# Mutating a minibinder against an EthD domain-containing protein

The target was an EthD domain-containing protein from Herpotrichiellaceae.

Target sequence: MAPVRIYALITKSGELSDEEFHRYWSQEHPKVWLNIEAVKLHITFYSQFHVDKQAQTGLSPLGVPLGQFDGVAIMEADSLETFLEVYQGKDFLKVVLPDEQKFIDHDKSFVMFGHQEDKKVGGEVLVNI

Starting binder sequence: SLKEKLENGEELTDDDKEQLVAKKEWYIRFVDMYKRKNGKPPPKETIDFLKKSSLLYYYKKYQ

Co-folded model of the target and the binder:
């Protein structure tokens, strides 16, 4: 079975400024998330995409459509089942979820599941052309 | 694994019971969130998959 790639599209809590959201998510939340044993066992890749609001404002006058989210958590696991074990675990419920509630608006955040296909990485083309 | 213990009818530790509760709580949160965002429950195939992965069918037996 191919690994599953997960993109969590994050809307910040309305109680935080942009700066507070990006600081907490960048500097504090990984200390909680990455110390969970289920995460150490099952999450094979974890990366954060931080939306650059100032750069997006510069593109708005050009008519470029702008995204609505404040960030994207990017994860990989060996299967959907192993990924779900992390979120269905007691440590997620007791530790991770309360931490997320400090900075994420879950009602306005979404998750996509799929597989990742890289076609070019750096200068290397990864498909026959 | 917890699934194997349940399938074999083995006794559950207190930790095992906590994990079973957490799986049930996740299932409830997921279904509630899906309904709020989509205006309808998840499709039957999704429900059946999630009940299996969360071991929900075993929950009442071990309350």
């Amino acid at each position: 079975m191919a690994p599953v790639r997960i993109y969590a599209l994050i809307t910040k809590s309305g109680e935080l400024s942009d700066e507070e959201f990006h600081r907490y998510w960048s500097q504090e939340h990984p200390k909680v998330w990455l110390n969970i044993e289920a995460v150490k066992l099952h999450i094979t890749f974890y990366s954060q995409f931080h939306v650059d609001k100032q750069a997006q404002t510069g593109l708005s006058p050009l008519g470029v459509p702008l995204g609505q989210f404040d960030g994207v958590a990017i994860m990989e696991a060996d299967s959907l089942e192993t990924f779900l074990e992390v979120y269905q675990g007691k440590d997620f419920l007791k530790v991770v979820l309360p931490d997320e509630q400090k900075f994420i608006d879950h009602d306005k955040s979404f998750v996509m599941f799929g597989h990742q296909e890289d076609k070019k990485v750096g200068g290397e083309v990864l498909v026959n052309i | 694994s917890l699934k194997e213990k349940l399938e074999n009818g083995e006794e559950l530790t207190d930790d095992d019971k906590e994990q079973l509760v957490a799986k049930k709580e996740w299932y409830i949160r997921f279904v509630d969130m899906y309904k709020r965002k989509n205006g309808k429950p998840p499709p039957k195939e999704t429900i059946d998959f999630l009940k299996k992965s969360s071991l929900l069918y075993y929950y009442k037996k071990y309350q």

All structures and outcomes here were computed predictions, and none was tested in the laboratory.

## Round 1: Asp15Val, Gln19Val, Glu25Asp, Met33Leu

The starting binder served as the first parent sequence, the design to beat. In its second helix, Asp15 formed a salt bridge with target Lys90, and Gln19 hydrogen-bonded to that lysine's backbone. Glu25 lay against target Leu93, and Met33 against target His106.

Mutated to valine, valine, aspartate and leucine respectively, the design ranked far lower and could not be placed reliably on the target. Valine side chains offer neither charge nor hydrogen bonds, which may have cost the hold on Lys90.

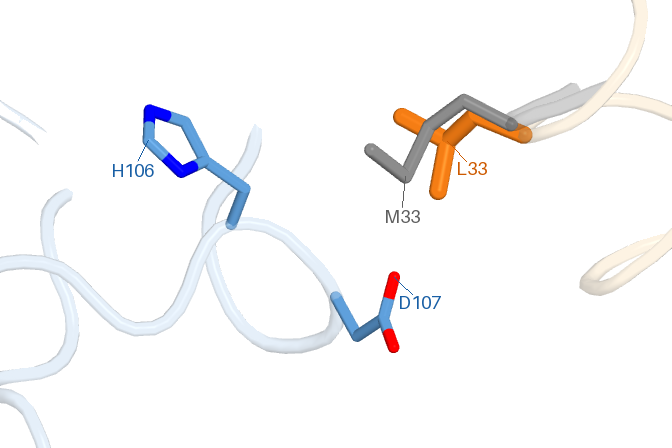
Met33Leu overlaid on the parent's pose near target His106 and Asp107, with the old side chain gray, the new one orange and target residues blue. Dashes in these pictures mark polar contacts in a single prediction; the text follows the consensus of the predictions, so the two can differ.

## Round 2: Ala22Asp, Arg29Thr

Binder Ala22 sat against target Lys90, while Arg29 reached target Leu97. With aspartate and threonine there, the variant ranked much lower, and its position on the target was uncertain. Aspartate may have put a charge in a tight space, and threonine lacked arginine's reach.

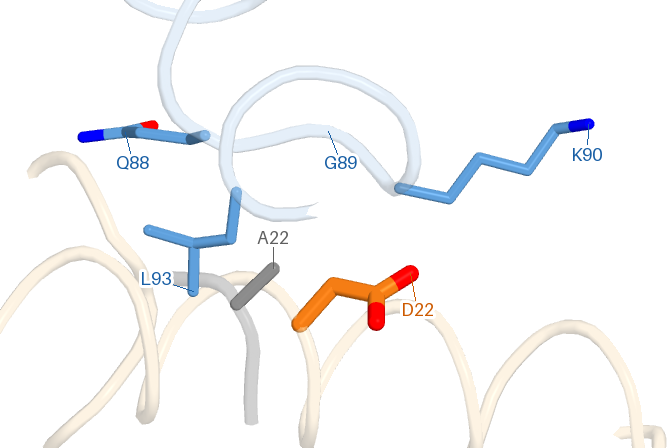
Ala22Asp beside target Gln88, Gly89, Lys90 and Leu93.

## Round 3: Glu25Tyr, Leu50Tyr

Tyrosine replaced both binder Glu25, which touched target Leu93, and Leu50, a third-helix residue with no consistent target contact. The pair ranked far lower, with no dependable pose. Either ring might have been hard to accommodate, but the contacts did not say which.

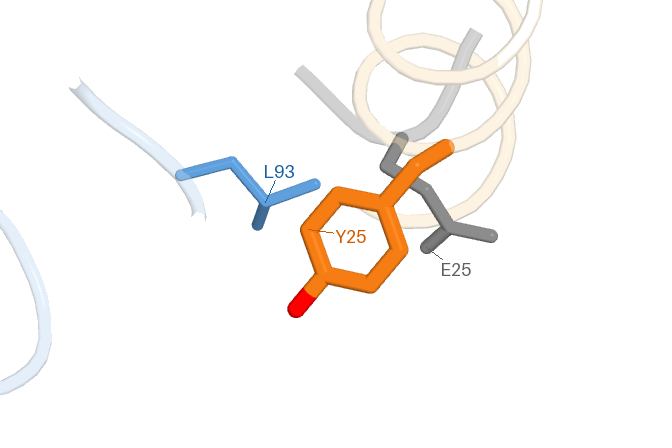
Glu25Tyr next to target Leu93.

## Round 4: Gln19Asn, Phe49Tyr

One mutation shortened binder Gln19, which hydrogen-bonded to the backbone of target Lys90. The other added a hydroxyl to Phe49, which rested on Leu80 and Leu84 of a target helix.

This design ranked higher and became the parent sequence. Asn19 kept the backbone bond and also packed against Lys90, while Tyr49 retained both leucines. The shorter amide may have allowed a closer fit, though the hydroxyl could also have contributed.

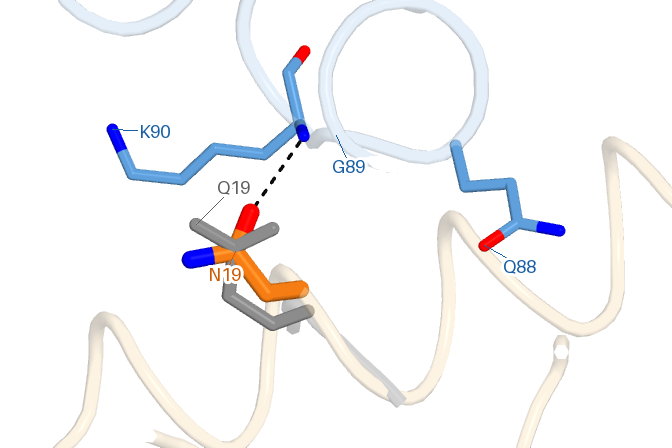
Gln19Asn with target Gln88, Gly89 and Lys90.

## Round 5: Asp15Ser, Ala22Ile, Arg29Lys, Ser53Asn

In the new parent, Asp15 paired with target Lys90, and Ala22 nestled against target Gly89, Lys90 and Leu93. Arg29 touched target Leu97, and Ser53 only grazed target Leu84 and Gln88.

Changing all four gave a much lower rank and no reliable placement. Crowding by isoleucine was one plausible cause, and the loss of aspartate's charge another.

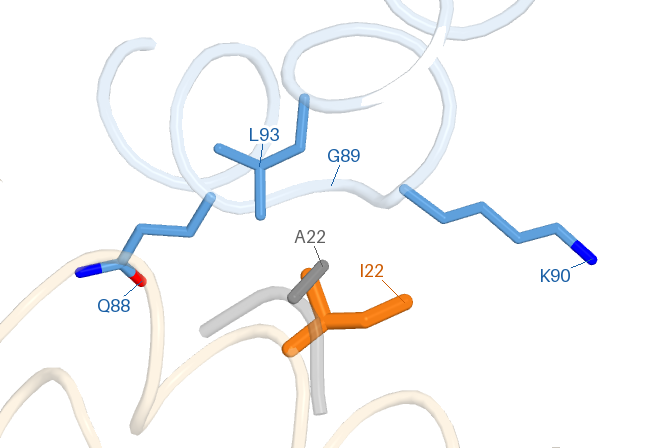
Ala22Ile among target Gln88, Gly89, Lys90 and Leu93.

## Round 6: Arg29Leu, Lys37Arg

Binder Arg29 lay on target Leu97. Lys37 hydrogen-bonded to the backbone of target loop residues His106 and Ser109, and packed against target Asp107 and Phe110.

The variant ranked far below the parent sequence. Leu29 merely brushed target Leu93 and Leu97, and Arg37 kept the backbone bonds but lost Phe110. Binder Ala22 also lost Leu93, and Trp26 lost target Leu84 and Tyr87, suggesting that the second helix sat less snugly.

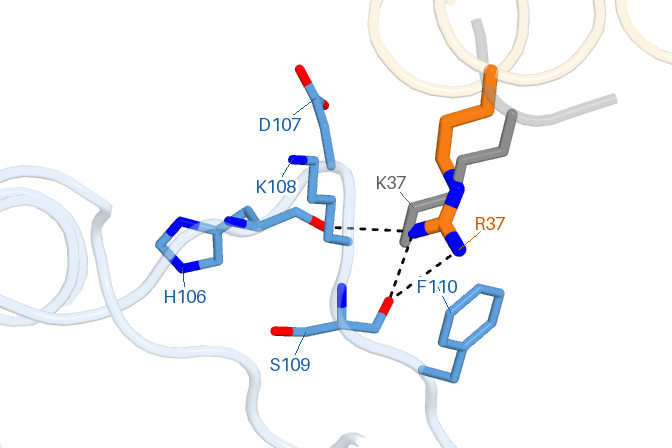
Lys37Arg beside target residues His106 through Phe110.

## Round 7: Glu18Pro, Arg29Lys, Lys37Glu, Ser54Ala

Binder Glu18 packed against target Lys90 and formed a salt bridge with target Lys94. Arg29 met target Leu97, Lys37 bonded to the target's loop, and Ser54 skimmed target Gln88.

Together these mutations ranked much lower, leaving the pose unresolved. Proline probably disturbed the second helix, and glutamate could not donate hydrogen bonds to the loop as lysine could.

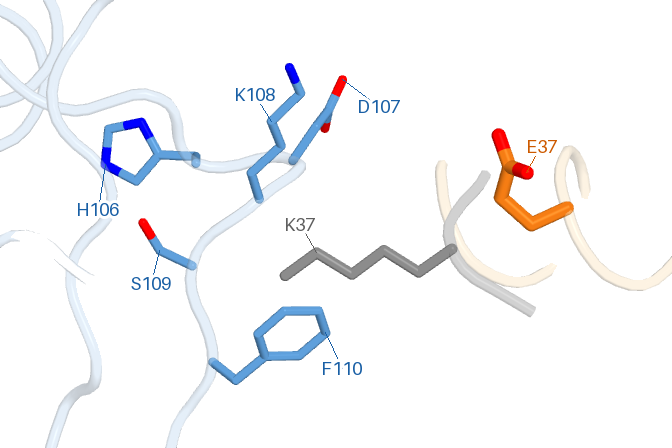
Lys37Glu overlaid on the parent's pose near target His106 through Phe110.

## Round 8: Ala22Asp, Tyr49Phe

Aspartate replaced binder Ala22, enclosed by target Gly89, Lys90 and Leu93. Tyr49, on target Leu80 and Leu84, reverted to phenylalanine.

The rank fell far lower, and no trustworthy pose emerged. Phenylalanine had supported a pose in the starting binder, so aspartate seemed the likelier cause, despite the lysine nearby.

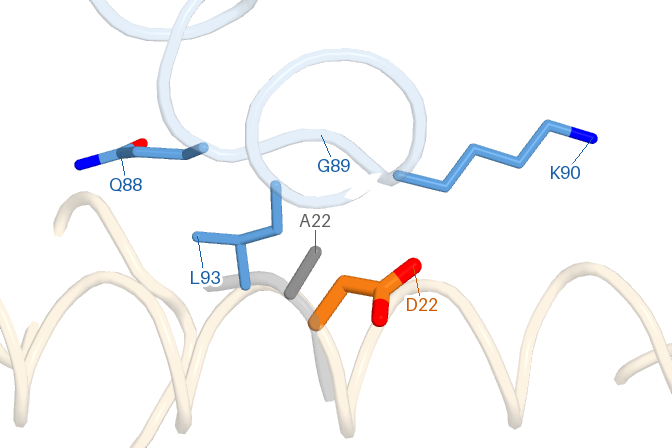
Ala22Asp facing target Gln88, Gly89, Lys90 and Leu93.

## Round 9: Arg29Ala, Tyr49Ala

Alanine replaced binder Arg29, which covered target Leu97, and Tyr49, which covered target Leu80 and Leu84. This variant ranked much lower and had no settled position. Methyl groups were probably too small to shield those nonpolar surfaces.

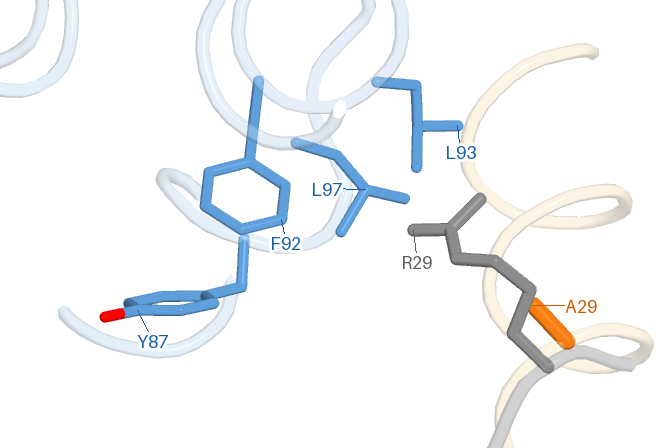
Arg29Ala near target Tyr87, Phe92, Leu93 and Leu97.

## Round 10: Glu18Leu, Asn19Gln, Tyr49Phe, Ser53Ala

Binder Glu18 engaged target Lys90 and Lys94, and Asn19 bonded to the Lys90 backbone. Tyr49 lay on target Leu80 and Leu84, while Ser53 lightly touched target Leu84 and Gln88.

A far lower rank followed, without a convincing pose. The mutations undid round 4 and removed the charge that paired with Lys94, and either could have mattered.

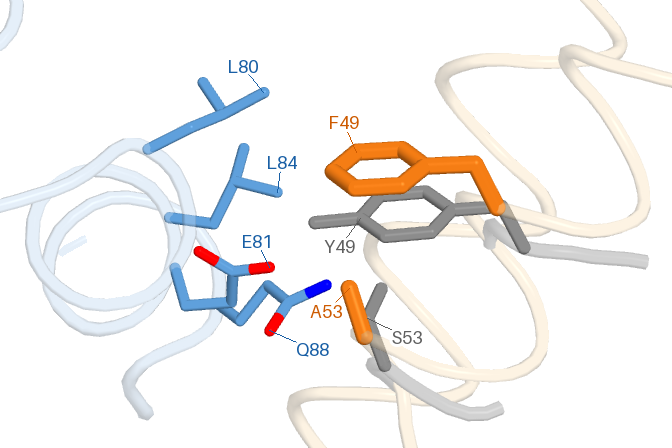
Tyr49Phe and Ser53Ala with target Leu80, Glu81, Leu84 and Gln88.

## Round 11: Trp26Phe, Ser54Thr

Binder Trp26, in the middle of the second helix, packed against target Leu84, Tyr87 and Gln88. Ser54 made only glancing contact with Gln88.

With a smaller ring and an extra methyl group, the design ranked higher and took over as the parent sequence. Phe26 kept Tyr87 and Gln88 but gave up Leu84, and Thr54 still only skimmed Gln88. No added contact explained the gain, though phenylalanine may have fitted more easily.

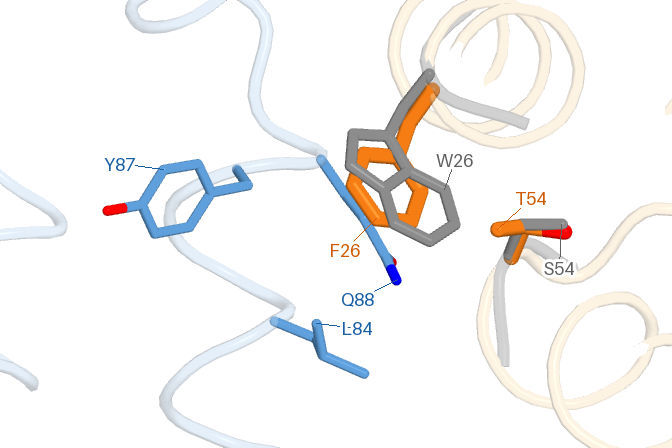
Trp26Phe and Ser54Thr beside target Leu84, Tyr87 and Gln88.

## Round 12: Met33Gln, Lys37Gln, Ser53Thr, Tyr57Asp

Binder Met33 rested on target His106 and Asp107. Lys37 bonded to the backbone of target His106 and Ser109 and touched Asp107 and Phe110. Ser53 now hydrogen-bonded to target Gln88, while Tyr57, in the fourth helix, had no lasting target contact.

The combination ranked higher, and all four mutations were carried forward. Gln33 bonded to the His106 backbone, and Gln37 added the Asp107 backbone to lysine's contacts. Thr53 kept Gln88, and Asp57 stayed clear of the target. Binder Arg36 also gained packing against Asp107, and Tyr49 a hydrogen bond to target Glu81.

Amides both donate and accept hydrogen bonds, which plausibly suited the loop's exposed backbone, although no mutation was tested alone.

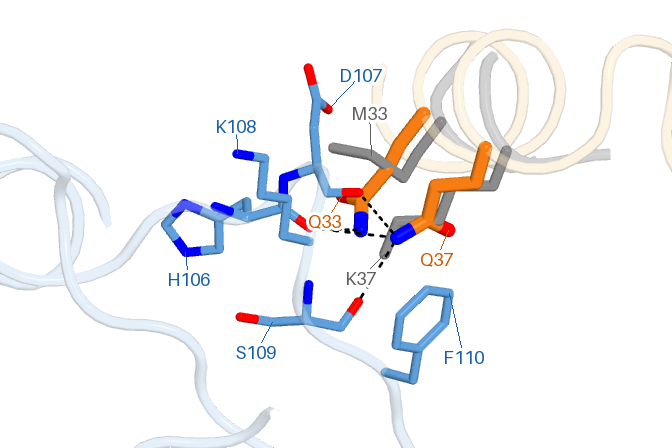
Lys37Gln and Met33Gln along target His106 through Phe110.

## Round 13: Asn19Asp, Phe26Leu, Arg36Lys, Tyr49Thr

Binder Asn19 held the backbone of target Lys90, and Phe26 touched target Tyr87 and Gln88. Arg36 packed and formed a salt bridge with target Asp107, while Tyr49 contacted target Leu80, Glu81 and Leu84.

The result ranked far lower. Asp19 preserved asparagine's contacts, but Leu26 traded Tyr87 for target Phe92 and Leu93, Lys36 kept only the salt bridge, and Thr49 lost steady contact. Binder Lys23 also lost its salt bridge to target Glu85. Removing both aromatic rings probably left the target's helical surface poorly covered.

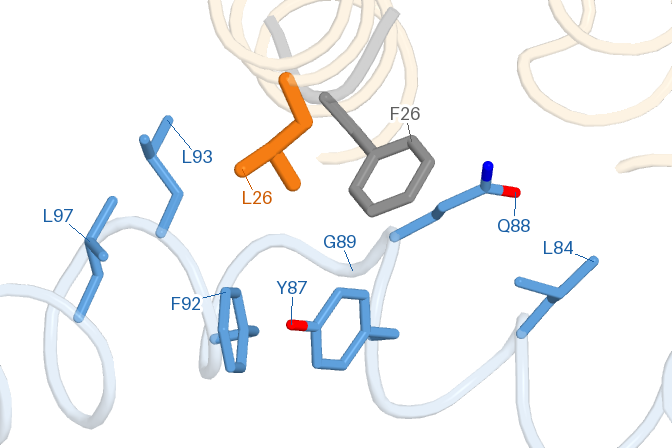
Phe26Leu among target Leu84, Tyr87, Gln88, Phe92 and Leu93.

## Round 14: Asn19Asp, Gln33Ala

These mutations replaced binder amides that packed against the target and bonded to its backbone, Asn19 at Lys90 and Gln33 at His106.

The design ranked much lower. Asp19 switched to a salt bridge with Lys90, Ala33 made no steady contact, and binder Gln37 stopped packing against target Asp107. Since aspartate had kept the backbone bond in round 13, its effect seemed to depend on context. Here the salt bridge apparently did not offset the losses.

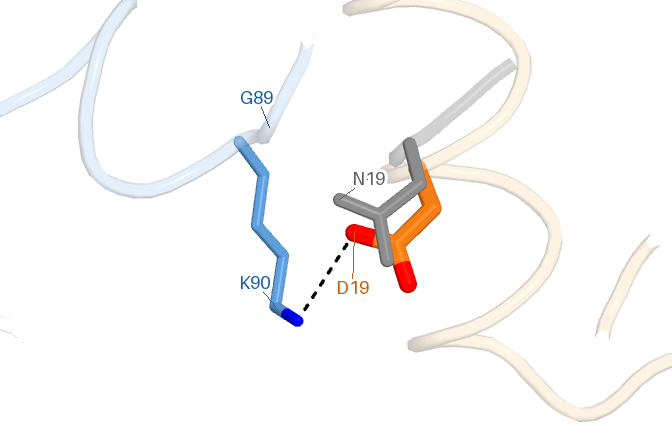
Asn19Asp beside target Gly89 and Lys90.

## Round 15: Asp15Phe, Glu18Ala

Binder Asp15 and Glu18 both lay against target Lys90, and Glu18 paired with target Lys94. Making them nonpolar ranked far lower and left the placement uncertain. The lysines had probably benefited from negative charge nearby.

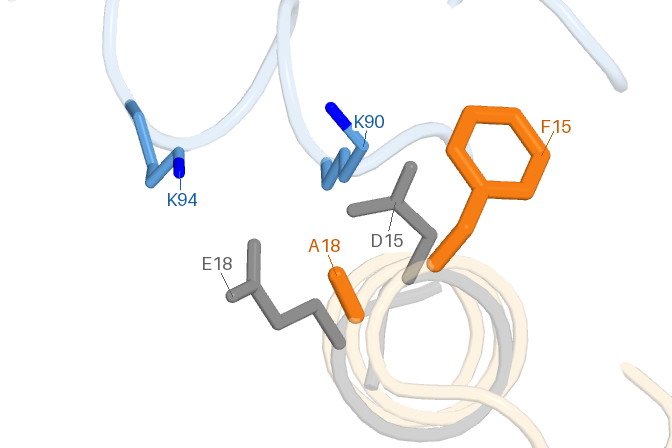
Asp15Phe and Glu18Ala overlaid on the parent's pose near target Lys90 and Lys94.

## Round 16: Ala22Val, Phe26Leu

Valine replaced binder Ala22, against target Gly89, Lys90 and Leu93, and leucine replaced Phe26, against target Tyr87 and Gln88.

This pair ranked much lower. Val22 lost Gly89, and Leu26 again exchanged Tyr87 for target Phe92 and Leu93. Despite some new contacts elsewhere, binder Asp15 left Lys90, Asn19 lost its backbone bond, and Lys23 lost target Glu85. The helix had probably shifted to accommodate the new shapes.

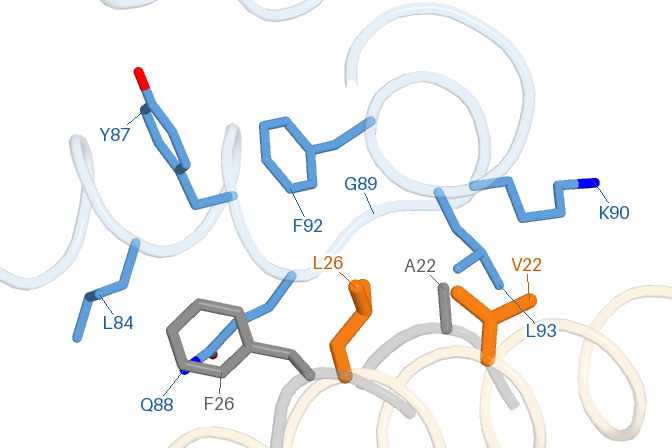
Ala22Val and Phe26Leu with target Tyr87, Gln88, Gly89, Lys90, Phe92 and Leu93.

## Round 17: Phe26Trp, Gln37Glu

Binder Phe26, on target Tyr87 and Gln88, returned to tryptophan. Gln37, bonded to the backbone of target His106, Asp107 and Ser109, became glutamate.

The variant ranked far lower and lacked a reliable pose. Tryptophan had been compatible with earlier poses, so suspicion fell on glutamate, which removed a hydrogen-bond donor and brought negative charge near Asp107.

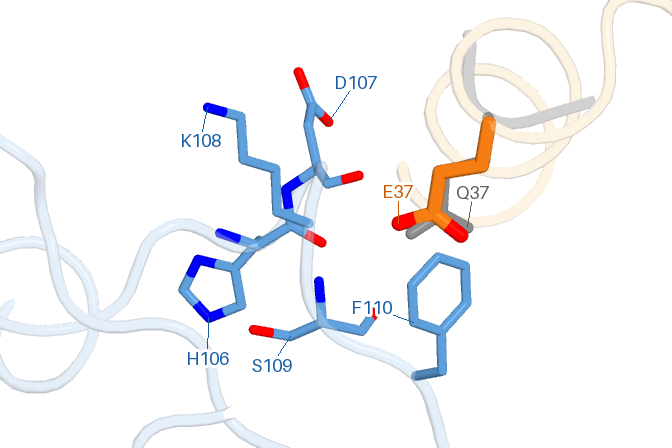
Gln37Glu overlaid on the parent's pose beside target His106 through Phe110.

## Round 18: Glu18Asp, Ala22Ile

One mutation shortened binder Glu18, which touched target Lys90 and Lys94. The other enlarged Ala22, which sat against target Gly89, Lys90 and Leu93.

Compared with the parent sequence, the design ranked much lower. Asp18 had no steady contact, Ile22 lost Leu93, and binder Asp15 and Asn19 both came away from Lys90. Aspartate was probably too short, and isoleucine may have wedged the surfaces apart.

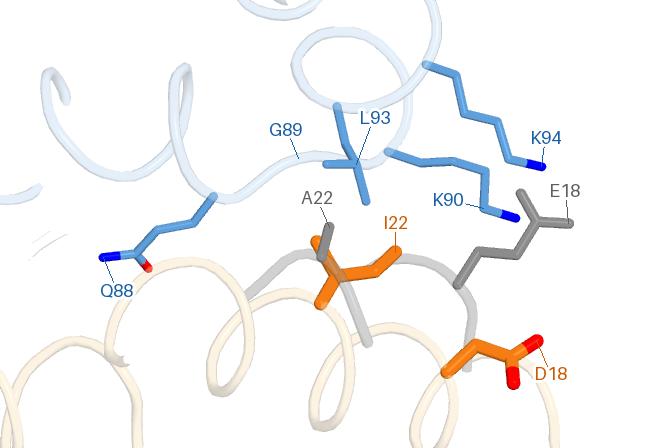
Ala22Ile and Glu18Asp near target Gly89, Lys90, Leu93 and Lys94.

## Round 19: Asn19Ser, Glu25Ala, Gln37Glu, Tyr49His

Binder Asn19 held target Lys90, Glu25 touched target Leu93, Gln37 bonded to the target's loop, and Tyr49 met target Leu80, Glu81 and Leu84.

The four mutations ranked far lower, with no dependable placement. Every variant with glutamate at position 37 had fared this way, though the smaller side chains at the other positions could have shared the blame.

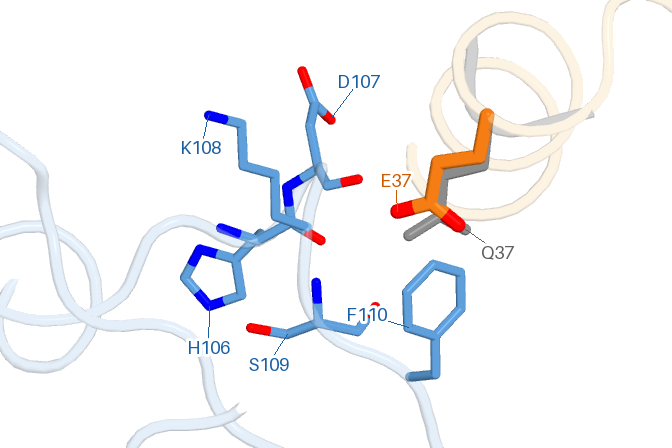
Gln37Glu overlaid on the parent's pose at target His106 through Phe110.

## What the predictions favored

The best design came from round 12. It ranked far higher than the start and had a confidently predicted interface. It carried Gln19Asn, Trp26Phe, Met33Gln, Lys37Gln, Phe49Tyr, Ser53Thr, Ser54Thr and Tyr57Asp.

Final binder sequence: SLKEKLENGEELTDDDKENLVAKKEFYIRFVDQYKRQNGKPPPKETIDYLKKTTLLDYYKKYQ

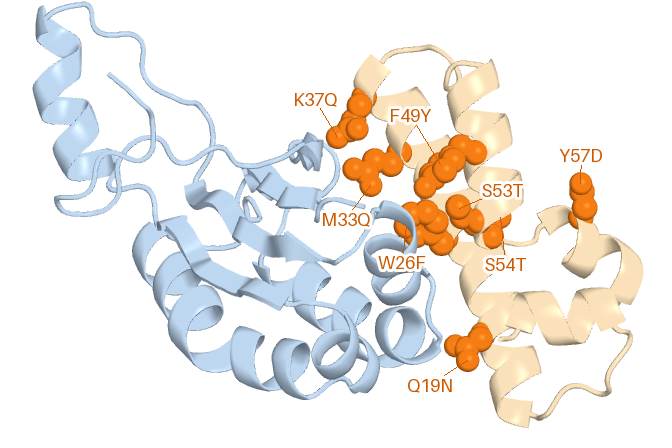
The final complex, with the target pale blue, the binder pale orange and side chains that differ from the start as orange spheres.

Mutations always came in groups, so preferences at single positions remained inferences. Around target Lys90 and Lys94, the predictions favored acidic binder residues Asp15 and Glu18, a short amide at 19 and a small alanine at 22. Along the target's helical surface, they favored phenylalanine at 26 against Tyr87 and Gln88, and tyrosine at 49 against Leu80, Glu81 and Leu84. The long side chains of binder Glu25 and Arg29 covered target Leu93 and Leu97, while Lys23 and Thr53 bonded to target Gln88, with Lys23 also pairing with target Glu85.

At the target's loop from His106 to Ser109, the predictions favored glutamines at binder positions 33 and 37 for backbone hydrogen bonds, with Arg36 opposite Asp107. They argued against bulk or charge at 22, glutamate at 37, loss of the acids at 15 and 18, replacement of Glu25 or Arg29, and loss of the aromatic rings at 26 and 49.